Student: The site on dual specificity protein phosphatase 23 mixes acidic side chains with arginines and aromatic rings, so a charge that suits one neighbour may repel the next. How does a 64-residue minibinder cope with that?

The target sequence is MAAQPYNFSWMVPGEICACARPDRRAHAQFLRDAGVRYVVCLSDDLPPAPYPDLHIQTIPVEEFEPPTLDQIHEFIGICELARARQVAVCVHCRMGRGRTGVMLACYLIRYQGQVPQQAISNVRFKRPYSIETWEQEFVVKDYYDHWTKVRTV

The starting binder is MSRRRGSRRGRIYKRIYRALKRQEYRKLREEAIERGQPISKEAQKEATPRIRRLALRLAREELA

Tutor: Its first helix initially sets R22, R26 and R29 against the target's acidic E62 and E63, and Y25 against target F64, while Q44 in its second helix meets target W134. All structures here, and all verdicts on whether binding rises, falls or holds, are computed rather than measured. Each candidate is compared with the parent sequence, the best design up to that point.

Student: Does R to K at position 29 weaken or strengthen the association?

Tutor: It is predicted to weaken it. R29, in the first helix, forms salt bridges with target E63 and E132 while lying near target R97. Lysine keeps the E132 bridge, loses E63 and sits near target R94 as well. It probably pays for a positive charge among arginines with less compensation.

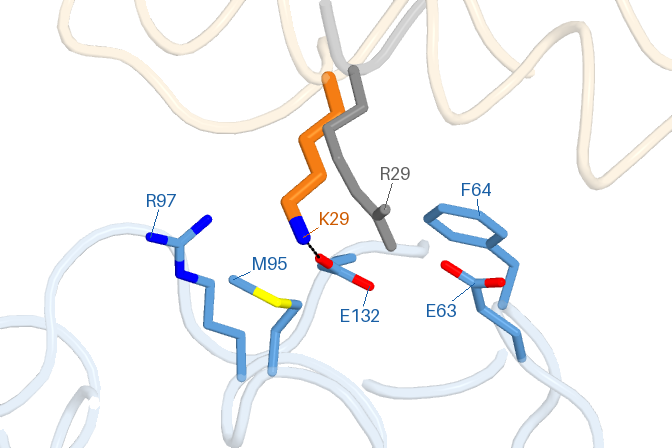
R to K at position 29 near target E63, F64, R97 and E132, with the old side chain gray, the new one orange and target residues blue. Each close-up shows one of several predicted models, with close polar atoms joined by dashes; the description keeps to bonds found in a majority of the models.

Student: Would Y to F at position 25 with R to Q at position 29 mature affinity?

Tutor: Yes, predicted affinity rises, and this becomes the parent sequence. F25 rests against target F64 and T133 as tyrosine does, so the hydroxyl seems dispensable. Q29 gives up the salt bridges but hydrogen bonds to target E132, with no charge to repel R97. That relief may help, though neither mutation is seen alone.

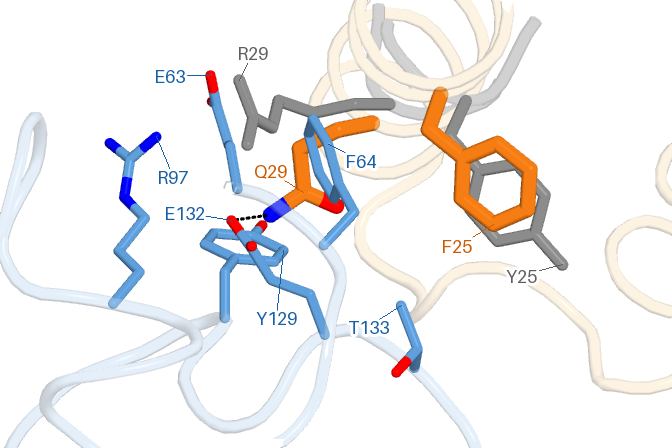
Y to F at position 25 and R to Q at position 29, near target F64, R97, E132 and T133.

Student: Does Y to Q at position 17 with F to H at position 25 improve binding?

Tutor: No, predicted binding declines sharply, and no reliable bound arrangement emerges. In the parent sequence, Y17 only grazes target E65, whereas F25 lies against target F64 and T133. A polar histidine may suit that greasy contact poorly, but position 17 could contribute too.

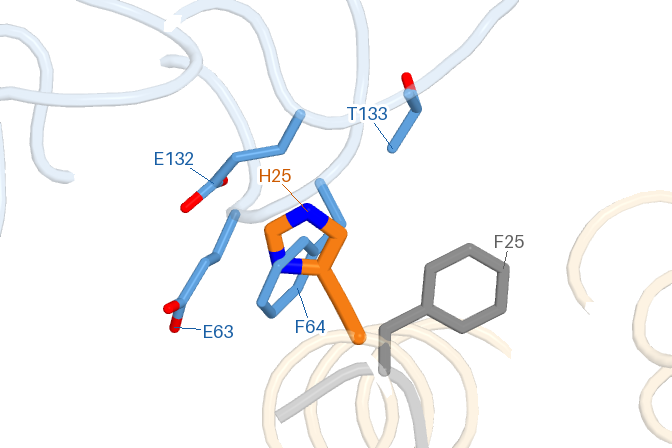
F to H at position 25, overlaid on the earlier pose, near target F64 and T133.

Student: With Q to L at position 44 and K to H at position 45, does the binder hold on as well?

Tutor: No, it is expected to hold on far less well, and its placement becomes uncertain. From the second helix, Q44 contacts target T133 and W134 and hydrogen bonds to the W134 backbone, while K45 just brushes W134. Leucine's side chain cannot hydrogen bond, a plausible cost that is entangled with the histidine's effect.

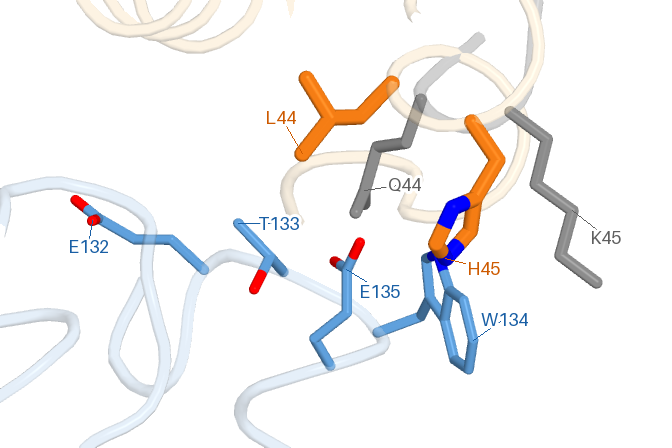
Q to L at position 44 and K to H at position 45, overlaid on the earlier pose, near target T133 and W134.

Student: How does R to E at position 26 affect recognition?

Tutor: Predicted recognition suffers. R26, in the first helix, pairs with target E63 and leans on target F64 and R94, despite sharing R94's charge. Glutamate keeps the F64 contact but puts acid beside acid at E63, and binder R22 loses its bridge to target E62. Pairing with E63 apparently matters more than avoiding R94.

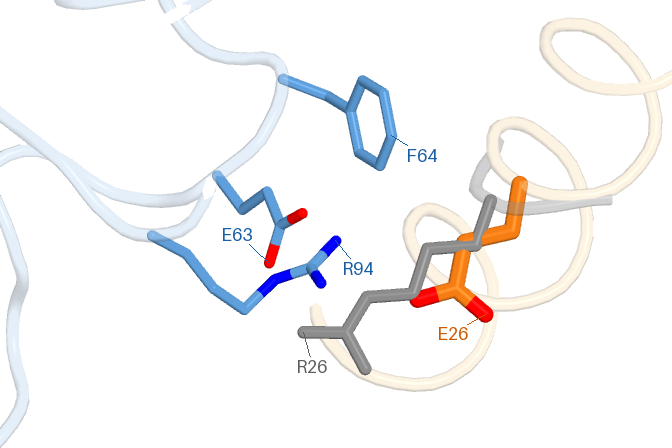
R to E at position 26, near target E63, F64 and R94.

Student: Would R to Y at position 26 be a step backward?

Tutor: Yes, a large one in the predictions, with no dependable pose. Tyrosine cannot replace the salt bridge to target E63. Yet it fares worse than glutamate, so charge is not the whole story; its rigid ring may also fit poorly beside target F64.

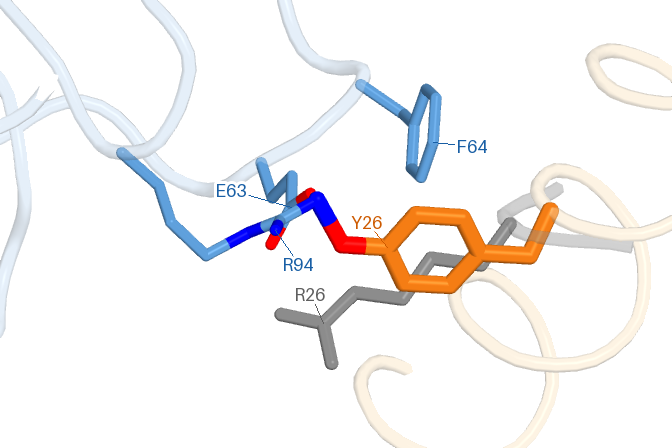
R to Y at position 26, near target E63, F64 and R94.

Student: Does K to L at position 21 with R to L at position 22 weaken or strengthen the association?

Tutor: It greatly weakens the predicted association, leaving no trustworthy pose. These first-helix residues form salt bridges, K21 with target E65 and R22 with target E62. Leucines would leave those carboxylates without their partners, though the separate costs are unknown.

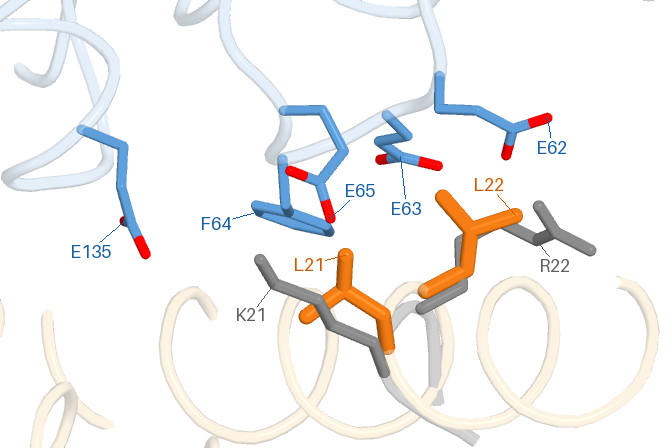
K to L at position 21 and R to L at position 22, overlaid on the earlier pose, near target E62, E63 and E65.

Student: Would K to Y at position 21 with R to M at position 26 mature affinity?

Tutor: No, computed affinity erodes badly, and the binder finds no convincing placement. Neutral side chains replace the partners of target E65 and E63. Methionine is long and flexible like arginine, but cannot form a salt bridge. Again, this acidic loop seems to need positive charges.

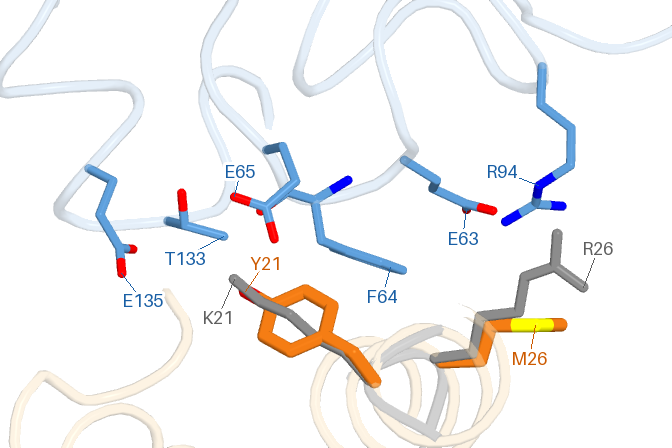
K to Y at position 21 and R to M at position 26, overlaid on the earlier pose, near target E63, F64 and E65.

Student: Is binding better with I to N at position 33?

Tutor: No, predicted binding falls steeply. I33, late in the first helix, nestles against target Y129, whereas asparagine only skims Y129 and R97. A polar amide is probably a poor substitute for hydrocarbon against that ring.

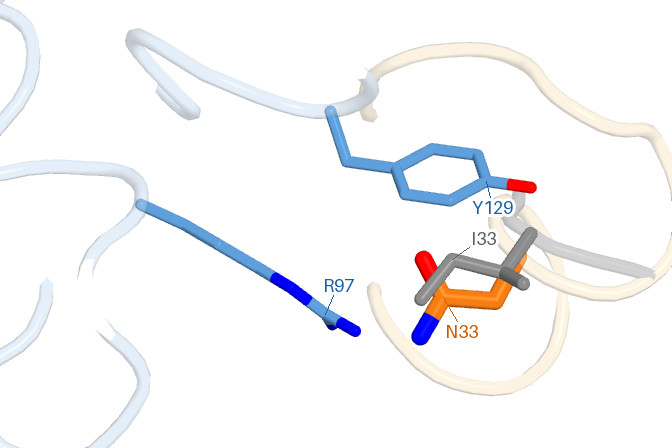
I to N at position 33, near target R97 and Y129.

Student: With Q to R at position 29 and I to H at position 39, does it hold on as well?

Tutor: No, the modelled hold is weaker. R29 regains salt bridges with target E63 and E132, but lies near target R94 and R97, and binder R22 loses its bridge to target E62. Position 39, in the binder's loop, trades a faint contact with target E132 for faint ones with R124 and Y129. Either mutation may be responsible, but new salt bridges evidently guarantee nothing.

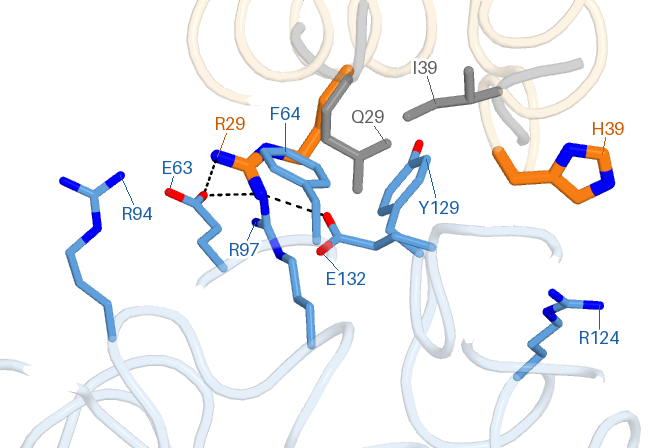
Q to R at position 29 and I to H at position 39, near target E63, R94, R97, R124, Y129 and E132.

Student: What do F to R at position 25 and Q to V at position 44 do to recognition?

Tutor: Predicted recognition suffers severely, with no credible pose. Arginine puts a charge where a ring meets target F64, and valine lacks a polar group for the target's W134 backbone. Either could be costly.

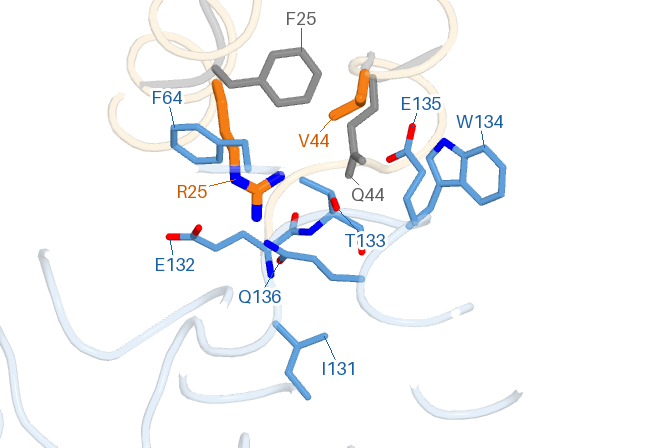
F to R at position 25 and Q to V at position 44, overlaid on the earlier pose, near target F64, T133 and W134.

Student: Would P to N at position 38 be a step backward?

Tutor: No, it is a predicted step forward and becomes the parent sequence. P38, in the loop between the helices, has no lasting target contact, while asparagine settles against target Y129. Binder K21 also gains a bridge to target E135, and Q44 a hydrogen bond to the target's E132 backbone. Removing the rigid proline may let the loop seat better.

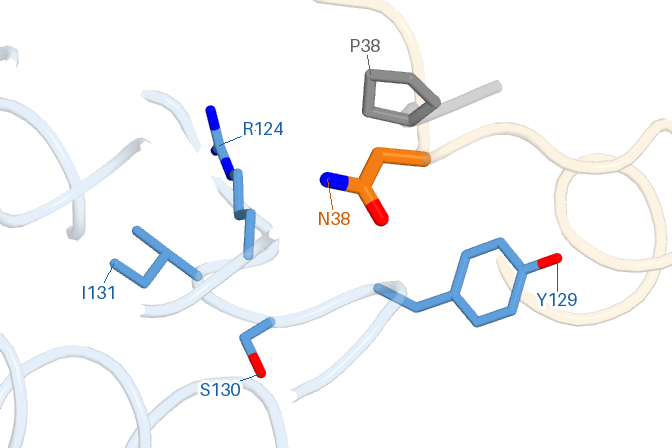
P to N at position 38, near target R124, Y129 and S130.

Student: Does F to I at position 25 with I to L at position 33 weaken or strengthen the association?

Tutor: It weakens it in the model. I25 still meets target F64 and T133, and L33 still meets target Y129, but binder N38 loses Y129 and binder R26 loses target R94. Both replacements are hydrophobic, so shape may matter, although the contacts do not single out a cause.

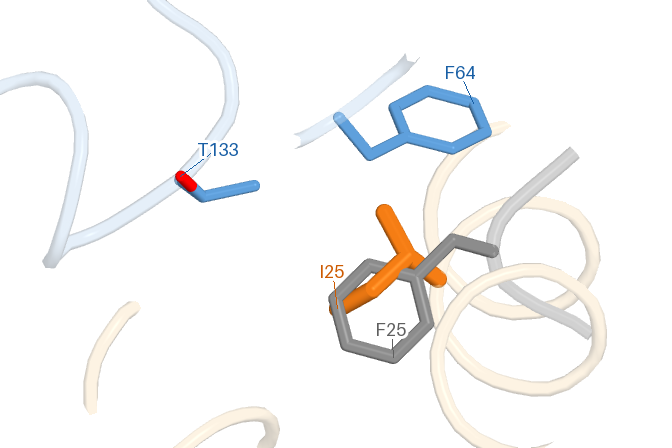
F to I at position 25, near target F64 and T133.

Student: Would Q to S at position 44 with P to A at position 49 mature affinity?

Tutor: Yes, predicted affinity improves, and both mutations enter the parent sequence. Serine drops the contacts with target E132 and T133 but still touches W134 and hydrogen bonds to its backbone. Binder K45 now rests on W134, N38 on target R124, and Q29 bonds to the target's Y129 backbone. Position 49 has no stable target contact either way, though replacing proline may steady the second helix. The credit cannot be divided.

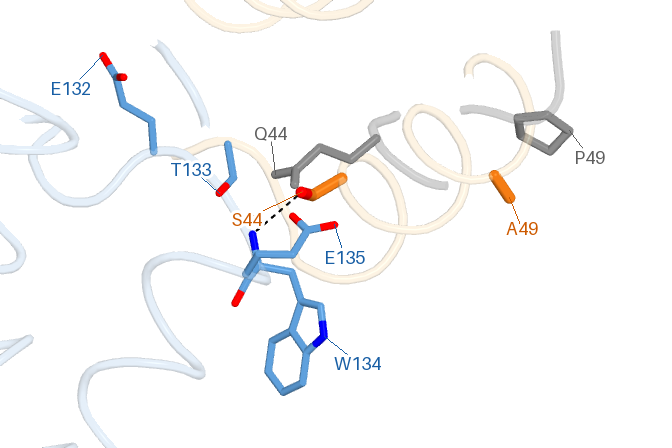
Q to S at position 44 and P to A at position 49, near target E132, T133 and W134.

Student: Does R to K at position 22 with F to A at position 25 improve binding?

Tutor: No, predicted binding declines. K22 preserves the bridge to target E62 and adds contact with target F64. A25 still touches F64 but no longer reaches target T133. Losing the ring is the likelier cause, though it is not isolated.

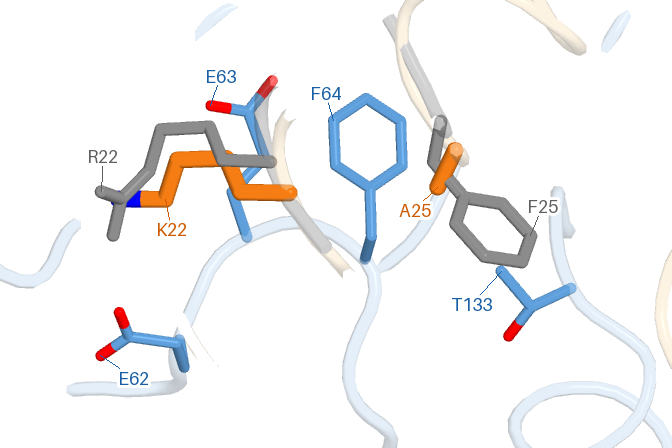
R to K at position 22 and F to A at position 25, near target E62, F64 and T133.

Student: With I to V at position 12, does it hold on as well?

Tutor: Yes, about as well in the predictions, so the parent sequence stays. Neither side chain makes sustained target contact from this part of the first helix, and trimming a methyl group seems harmless.

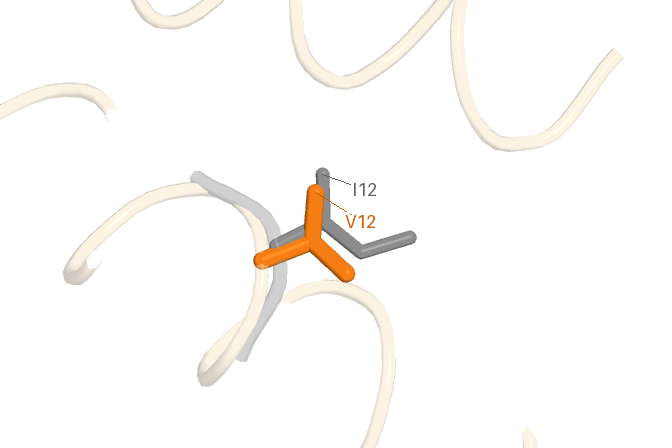
I to V at position 12, with no target residue close enough to draw.

Student: How do E to A at position 30 and Q to E at position 37 affect recognition?

Tutor: Predicted recognition looks essentially the same, and neither is kept. Position 30, in the first helix, makes no persistent target contact, and loop position 37 only brushes target Y129 before and after. These charge changes probably fall too far out to matter.

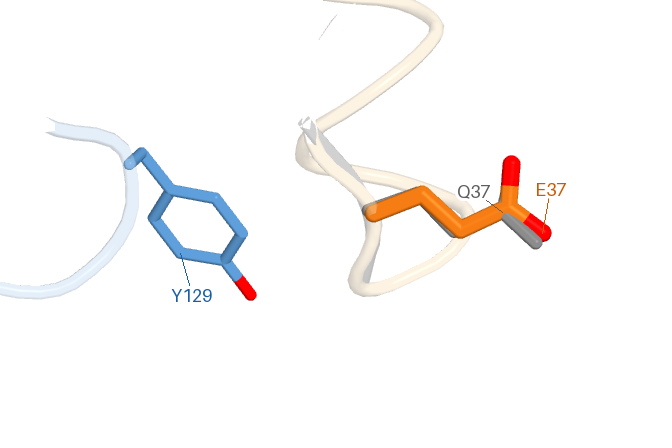
Q to E at position 37, near target Y129.

Student: Would I to W at position 33 be a step backward?

Tutor: Yes, predicted binding worsens greatly. Tryptophan keeps contact with target Y129 and adds target R97, but binder Q29 loses its bond to the Y129 backbone and its packing against target E132, and N38 leaves target R124. The bulky ring seems to displace its neighbours.

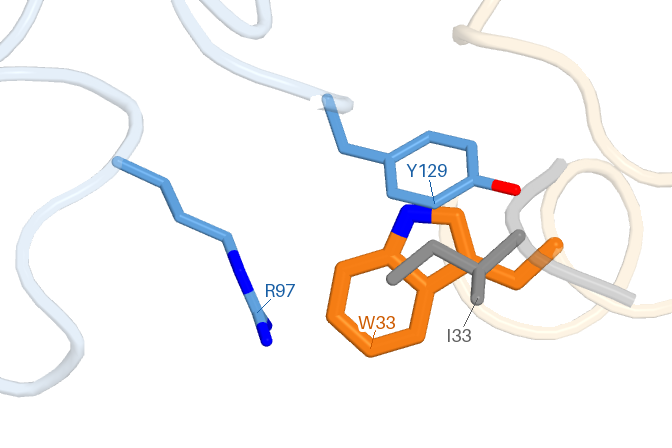
I to W at position 33, near target R97 and Y129.

Student: Which design comes out best overall?

Tutor: The one carrying F25, Q29, N38, S44 and A49. It is predicted to bind far better than the start, with a confidently modelled interface.

Its sequence is MSRRRGSRRGRIYKRIYRALKRQEFRKLQEEAIERGQNISKEASKEATARIRRLALRLAREELA

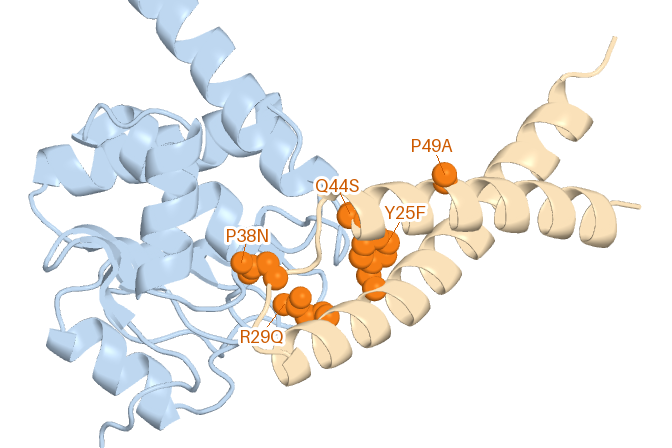
The final complex, with the target pale blue, the binder pale orange and side chains that differ from the start as orange spheres.

Student: What does this target want from a binder?

Tutor: The predictions favor positive side chains at binder positions 21, 22 and 26, facing target E65, E62 and E63, with arginine preferred at 26. They favor phenylalanine at 25 against target F64 and T133, and a moderately sized hydrophobe, isoleucine, at 33 against target Y129. Neutral polar residues suit the rest: glutamine at 29 for target E132 and the Y129 backbone, asparagine at 38 beside target R124, and serine at 44 for the W134 backbone, with alanine at 49.

They disfavor stripping the positive charges opposite the acidic loop, or putting a polar or oversized residue at 33. On less direct evidence, mostly from paired mutations, they also argue against a positive charge at 29, a small or polar residue at 25, and a purely hydrophobic one at 44.